The target was ribosome maturation factor RimM from Persicobacter.

Target sequence: MRIDQCFELGYITKRHGLDGSVNAVLDTDDPSVYIDLEAVFLEHGGSLVPYIVEDIRMKGDQAIFTFEGVESPEDADALKGVKLFLPLDILPDLGEGKFYYHEIVGFRMQDRQHGDFGMVTTVYDNDKQPLIAVDCNGKEVLVPMADDILLKVDKEAKVIETQLPEGLLEVYTED

Starting binder sequence: SQHFPPITINGIEVEIVRSGGRLTRRIFDLETGREIDINKDPLSLERRIAIIAIFLQYYLKFPEDEDLREFLKQLIRKLMQ

All structures and changes in binding described here were computed, not measured.

## Trial 1: positions 9 and 53

Binder residue Ile9 was changed to Val, and Ala53 to His. Predicted affinity stood below that of the parent sequence, the best design so far, which was retained. Val9, in the first strand, kept its predecessor's contacts with target Asn126 and Lys128. His53, in the first helix, still met target Leu131, and added contact with Gln129 and a hydrogen bond to Asn126. However, binder Ile52 and Leu56 lost their hydrophobic contacts and Thr8 its backbone hydrogen bond, suggesting that the bulky ring displaced the binder.

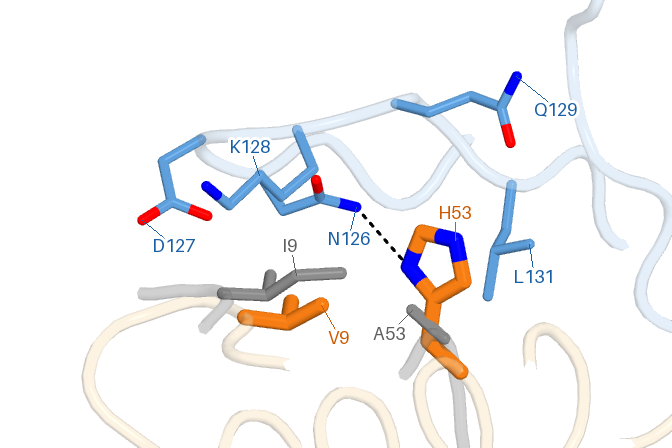
Ala53 to His and Ile9 to Val near target Asn126, Lys128 and Leu131, with old side chains gray, new ones orange and target residues blue. Here and below, any dashes link polar atoms that lie close in one sampled model; the discussion ignores those that don't recur across predictions.

## Trial 2: positions 60 and 76

Under Leu60 to Lys and Ile76 to Leu, predicted affinity fell sharply, and the parent sequence stayed. The variant could not be placed reliably on the target. Leu60 had rested against target Pro144 and Pro165, and Ile76, in the second helix, against Val171 and Tyr172. A charge beside the nonpolar prolines may have been costly, although the altered branching at 76 could also have mattered.

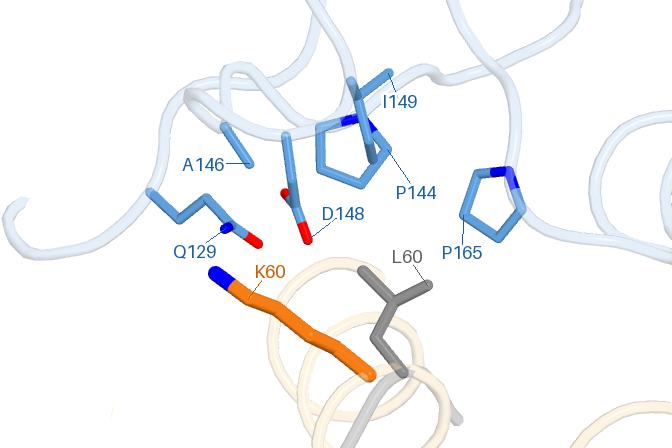
Leu60 to Lys, overlaid on the earlier pose, near target Pro144 and Pro165.

## Trial 3: positions 10 and 77

Between the parent sequence and a variant with Asn10 to Glu and Arg77 to Gln, the better predicted binder was the variant, which became the new parent. Glu10, in a loop, preserved the hydrogen bonds to target Asp127, despite bringing like charges together. Gln77 kept a hydrogen bond to the backbone of target Val171 but gave up arginine's other contacts, including a salt bridge with Glu174. These changes did not explain the gain.

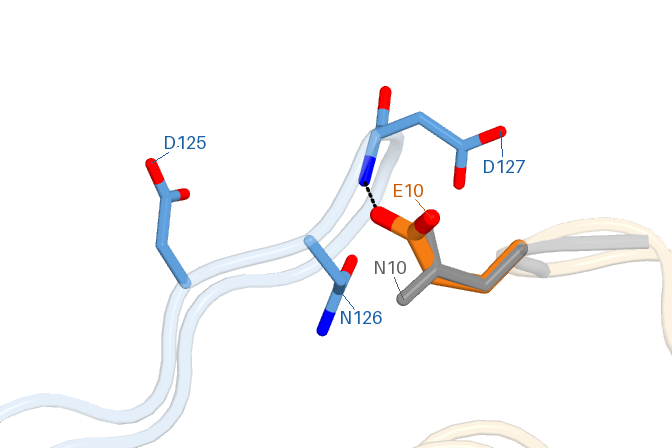
Asn10 to Glu beside target Asn126 and Asp127.

## Trial 4: positions 49 and 56

When Ile49 to Lys and Leu56 to Gly were introduced, the modelled complex was far weaker, and both were discarded. No dependable binding arrangement emerged. Ile49 had lain against target Tyr124, and Leu56 against Leu131. Lysine put a charge at a hydrophobic contact, while glycine removed a side chain and tends to destabilize helices; either could have been responsible.

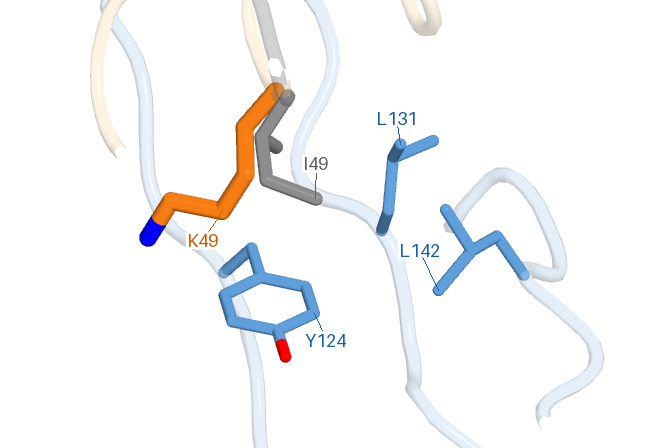
Ile49 to Lys, overlaid on the earlier pose, near target Tyr124, Leu131 and Leu142.

## Trial 5: positions 49 and 59

After Ile49 to Val and Tyr59 to Leu, predicted affinity stood far below that of the parent sequence, which was kept. Val49 still reached target Tyr124. Tyr59 had hydrogen-bonded to the backbone of target Gly167 and leaned on Val171, whereas leucine, shorter and without a hydroxyl, only grazed Val171. Binder Arg69 also lost its hydrogen bond to the backbone of target Glu166. Removing the tyrosine seemed the likelier cause.

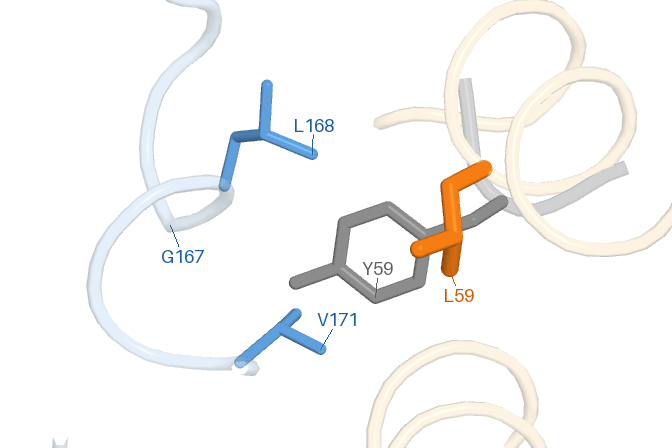
Tyr59 to Leu near target Gly167, Leu168 and Val171.

## Trial 6: positions 10, 60, 73 and 77

Under Glu10 to Phe, Leu60 to Met, Lys73 to Phe and Gln77 to Val, computed affinity dropped steeply, and none was adopted. The variant's position on the target was uncertain. Phe10 and Val77 lacked the side-chain hydrogen-bonding groups that had suited the backbones of target Asp127 and Val171, but no single substitution could be blamed.

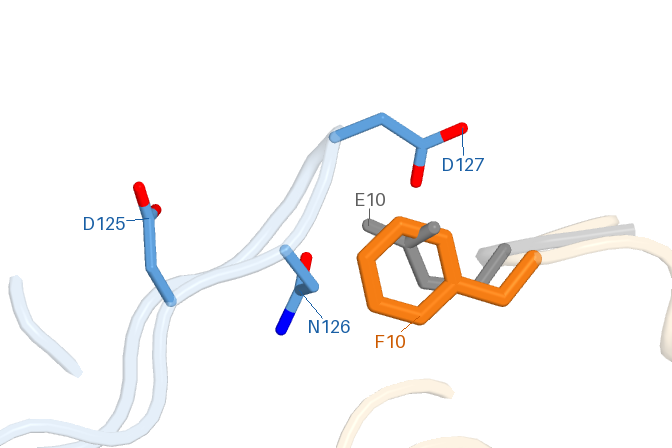
Glu10 to Phe beside target Asp125, Asn126 and Asp127.

## Trial 7: positions 52, 53, 56 and 60

The next variant combined Ile52 to Phe, Ala53 to Leu, Leu56 to Pro and Leu60 to Ile. Of the two designs, the better predicted binder was by far the parent sequence, which remained. No credible complex was obtained. Proline probably disrupted the first helix, as it cannot donate a backbone hydrogen bond, and the larger residues at 52 and 53 may have crowded target Leu142 and Leu131.

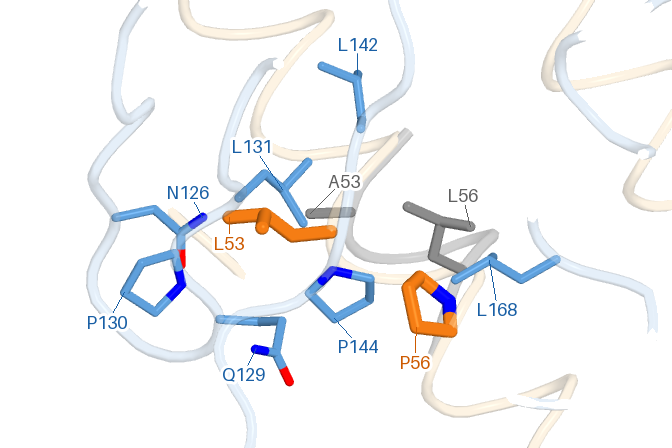
Leu56 to Pro and Ala53 to Leu, overlaid on the earlier pose, near target Leu131, Leu142 and Pro144.

## Trial 8: positions 57 and 60

When Gln57 to Glu and Leu60 to Ile were introduced, the predicted complex was tighter, and this variant became the parent sequence. Ile60 met target Pro165 as leucine had, so it was unlikely to have caused the preceding loss on its own. Gln57 had only brushed target Gln129, and Glu57 made no consistent contact. The source of the gain was not evident.

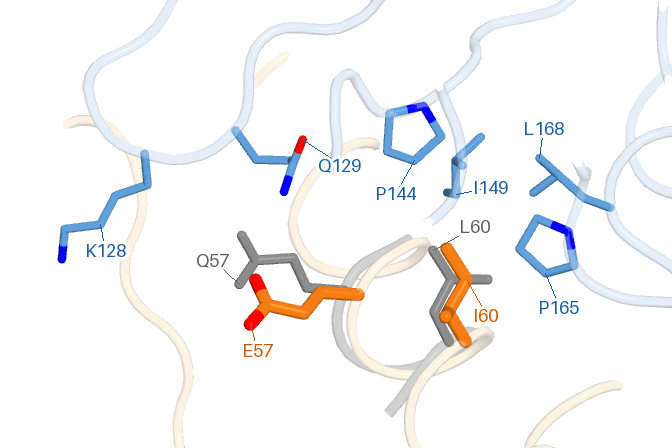
Leu60 to Ile and Gln57 to Glu near target Lys128, Gln129 and Pro165.

## Trial 9: positions 10 and 69

Predicted affinity after Glu10 to His and Arg69 to Gly stood far below that of the parent sequence, so neither was kept. His10 scarcely reached target Asp127, and the loop's hydrogen bonds to that residue disappeared. Gly69 could not replace arginine's bond to the backbone of target Glu166, although binder Tyr59 gained one there. Both ends of the interface had apparently been loosened.

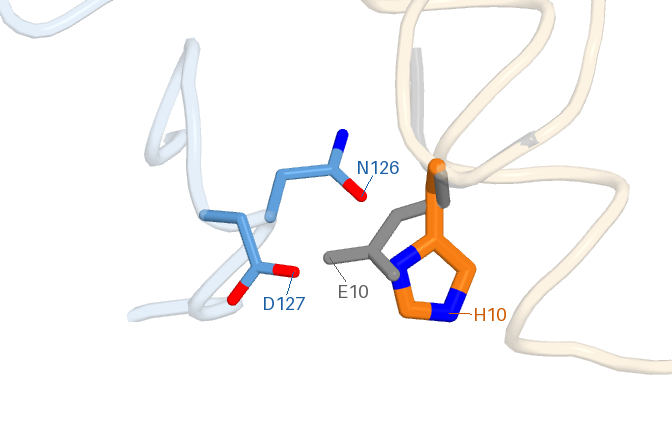
Glu10 to His beside target Asn126 and Asp127.

## Trial 10: positions 56 and 73

Under Leu56 to Lys and Lys73 to Arg, predicted affinity went down greatly, and the parent sequence was unchanged. The variant settled into no trustworthy orientation. Lys56 would have brought a charge among nonpolar target residues such as Leu131, a plausible penalty. Lys73 had touched target Val171 and formed a salt bridge with Glu174, which arginine may not have reproduced.

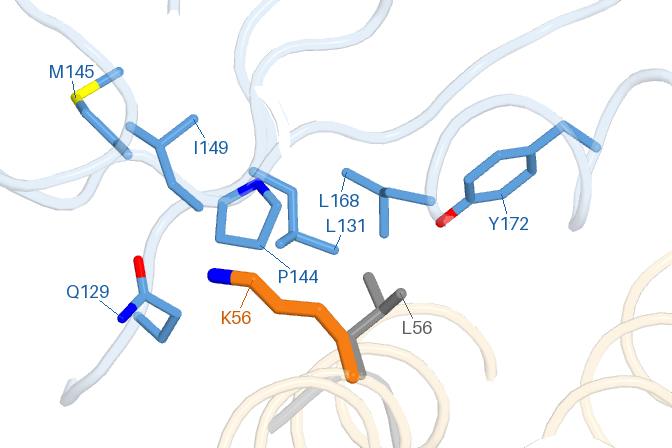
Leu56 to Lys, overlaid on the earlier pose, near target Leu131, Pro144, Leu168 and Tyr172.

## Trial 11: positions 10, 21, 31 and 56

Between the parent sequence and a variant with Glu10 to Asn, Gly21 to Ala, Glu31 to Lys and Leu56 to Gln, the better predicted binder was the variant, and all four substitutions were carried forward. Leu56 had touched target Leu131. Gln56 instead nestled against Pro144, Leu168 and Tyr172, hydrogen-bonding to Tyr172 and the backbone of Leu142. An uncharged amide can suit a largely nonpolar site when it finds such partners. Asn10 kept the bonds to target Asp127 without the charge repulsion, while loop positions 21 and 31 made no lasting target contact. Gln56 was a plausible contributor, but its effect was not isolated.

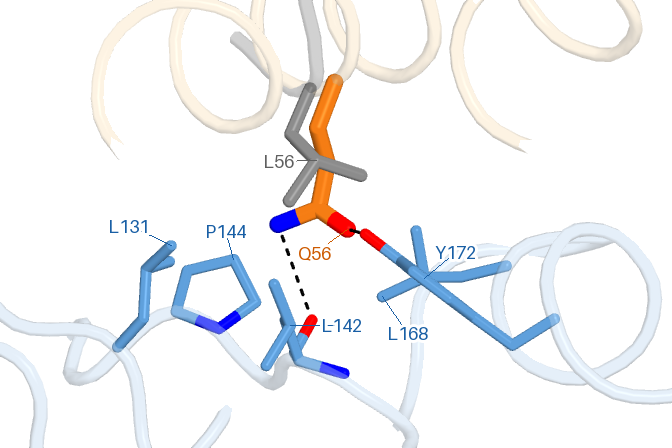
Leu56 to Gln among target Leu131, Leu142, Pro144, Leu168 and Tyr172.

## Trial 12: positions 7, 56, 73 and 77

When Ile7 to Leu, Gln56 to Met, Lys73 to Ala and Gln77 to Lys were introduced, the modelled complex was weaker, and the variant was set aside. Met56 filled the same site as glutamine without its hydrogen bonds. Ala73 lost the salt bridge with target Glu174, and Lys77 the bond to the backbone of Val171. Position 7 remained marginal. The polar contacts therefore appeared to add something beyond packing.

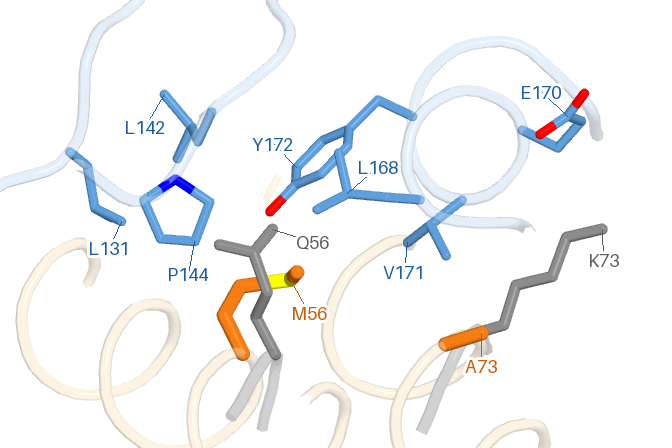
Gln56 to Met and Lys73 to Ala near target Leu142, Pro144, Val171 and Tyr172.

## Trial 13: positions 59 and 76

With Tyr59 to Arg and Ile76 to Val, computed affinity stood well below that of the parent sequence, which was retained. Val76 preserved the contacts with target Val171 and Tyr172. Arg59 bonded to the backbone of target Glu166 but abandoned Gly167, Leu168 and Val171, and binder Gln56 lost much of its fit. A hydrogen bond alone seemed unable to replace the aromatic ring.

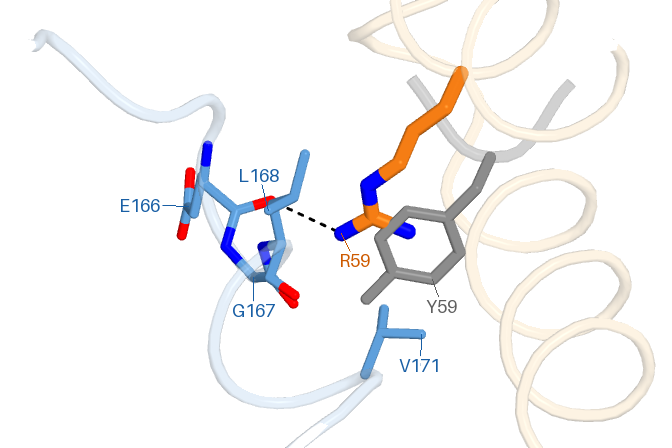
Tyr59 to Arg near target Glu166, Gly167, Leu168 and Val171.

## Trial 14: positions 73 and 77

Under Lys73 to Leu and Gln77 to Asp, predicted affinity declined heavily, and both were rejected. Leu73 added contact with target Leu168 but forfeited the salt bridge with Glu174. Asp77 lost glutamine's hydrogen bonds to the backbones of target Val171 and Glu174. Removing a positive charge and adding a negative one probably suited this acidic stretch poorly.

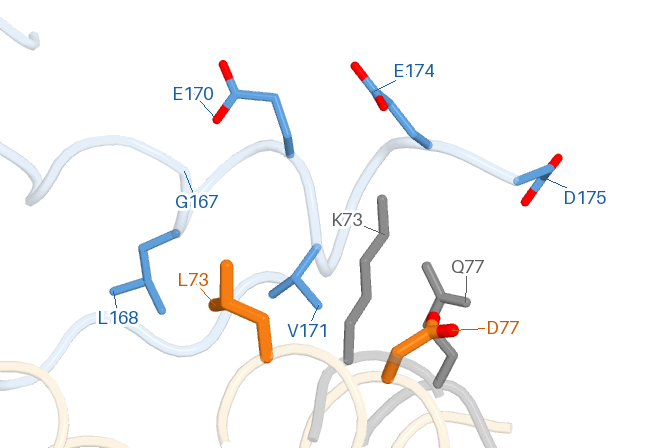
Lys73 to Leu and Gln77 to Asp near target Leu168, Val171, Glu174 and Asp175.

## Trial 15: positions 9, 53, 73 and 76

This variant carried Ile9 to Tyr, Ala53 to Gln, Lys73 to Arg and Ile76 to Leu. Of the two designs, the parent sequence was the much better predicted binder and was kept. Gln53 gained hydrogen bonds to target Asn126 and the backbone of Gln129. However, Tyr9 lost contact with target Asn126, Arg73 with Glu174, and both Leu76 and Gln56 with Tyr172. As in trial 1, new bonds at 53 apparently failed to offset losses elsewhere.

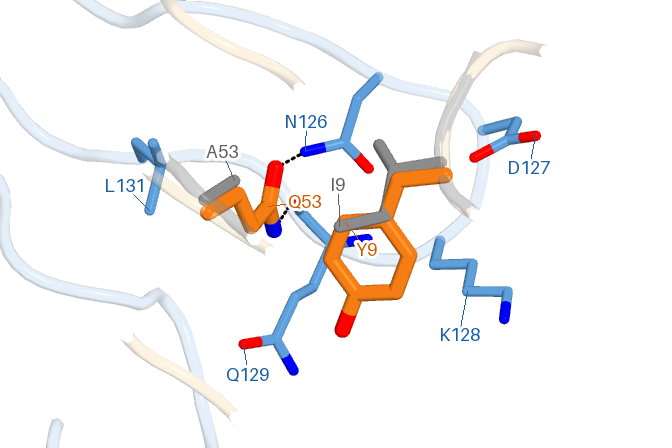
Ile9 to Tyr and Ala53 to Gln near target Asn126, Lys128, Gln129 and Leu131.

## Trial 16: positions 10 and 69

When Asn10 to Asp and Arg69 to Tyr were introduced, the predicted complex was about as tight as before, and the parent sequence stayed. Asp10 maintained the hydrogen bonds to target Asp127 despite their like charges. Tyr69 exchanged arginine's bond to target Glu166 for one to the backbone of Gly167, and also touched Val171. Binder Tyr59 lost its hold on Gly167, so one tyrosine seemed to take over from the other.

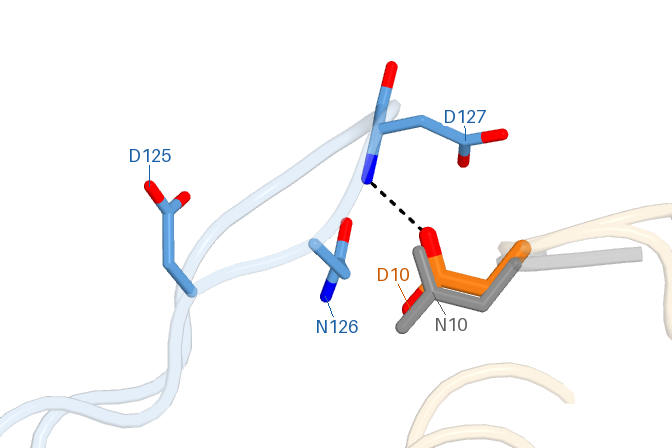
Asn10 to Asp beside target Asn126 and Asp127.

## Trial 17: positions 69 and 73

Predicted affinity after Arg69 to Glu and Lys73 to Arg stood below that of the parent sequence, and neither was adopted. Glu69 lost the bond to the backbone of target Glu166 and may have been repelled by nearby acidic residues. Arg73 still touched target Val171 but again missed Glu174, so conserving the charge did not conserve the salt bridge.

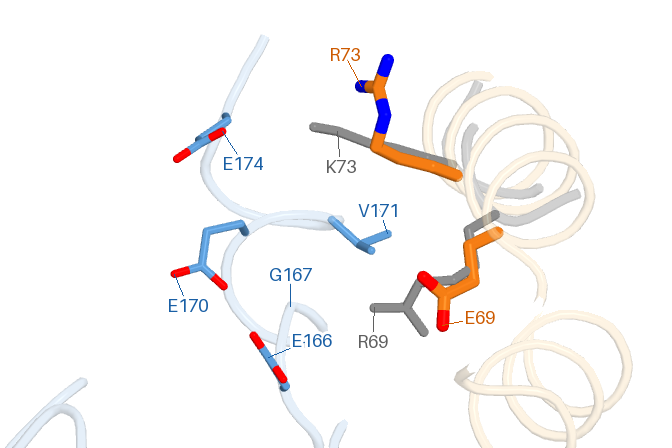
Lys73 to Arg and Arg69 to Glu near target Glu166, Val171 and Glu174.

## Trial 18: positions 59 and 73

Under Tyr59 to Leu and Lys73 to Arg, predicted affinity fell markedly, leaving the parent sequence in place. As in trial 5, Leu59 made only glancing contact with target Val171, and binder Arg69 lost its bond to target Glu166. Arg73 again formed no salt bridge. The recurrence of a large loss with different accompanying substitutions pointed to Tyr59 as an anchor.

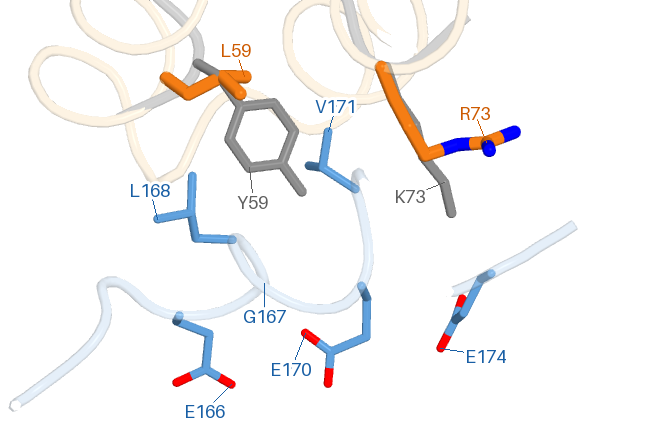
Lys73 to Arg and Tyr59 to Leu near target Gly167, Leu168, Val171 and Glu174.

## The final design

The best design was the variant from trial 11: SQHFPPITINGIEVEIVRSGARLTRRIFDLKTGREIDINKDPLSLERRIAIIAIFQEYYIKFPEDEDLREFLKQLIQKLMQ

It differed from the start by Gly21 to Ala, Glu31 to Lys, Leu56 to Gln, Gln57 to Glu, Leu60 to Ile and Arg77 to Gln, position 10 having returned to Asn. It was predicted to bind far better than the starting design, with a confidently modelled interface. In that model, Glu57 formed a salt bridge with target Lys128 that had not been seen in trial 8.

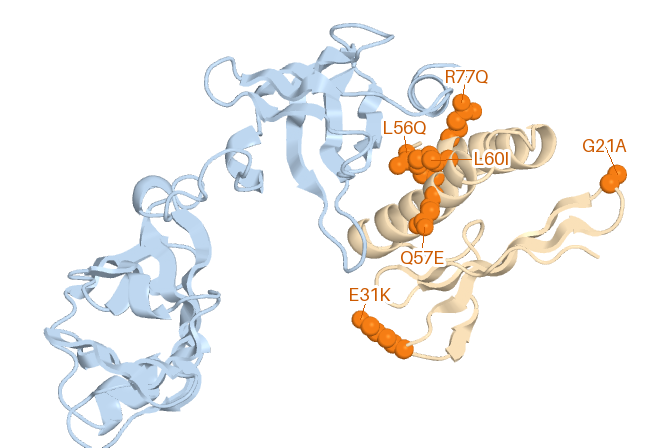
The final complex, with the target pale blue, the binder pale orange and side chains that differ from the start as orange spheres.

## What the predictions favored

Because substitutions were always combined, the preferences at individual positions are inferences. In the binder's first helix, the predictions favored Tyr59 against target Gly167, Leu168 and Val171, and Gln56 bonded to Tyr172 and the Leu142 backbone. Around them lay nonpolar side chains: Ile49 against target Tyr124, Ile52 against Leu142, a small Ala53 against Leu131, and Ile60 against Pro165.

In the second helix, Ile76 and Met80 covered target Tyr172, while Lys73 paired with Glu174. Positions 69 and 77 favored hydrogen-bond donors able to reach the target backbone, such as Arg or Tyr at 69 and Gln at 77. At the other end of the site, Ile9 lay against target Asn126 and Lys128, and Asn, Asp or Glu at binder position 10 preserved the bonds to Asp127.

The predictions argued against replacing Tyr59 or Lys73, placing rings at 10 or bulk at 53, putting Gly or Pro at 56 or Lys at 49, 56 or 60, and adding acidic residues at 69 or 77.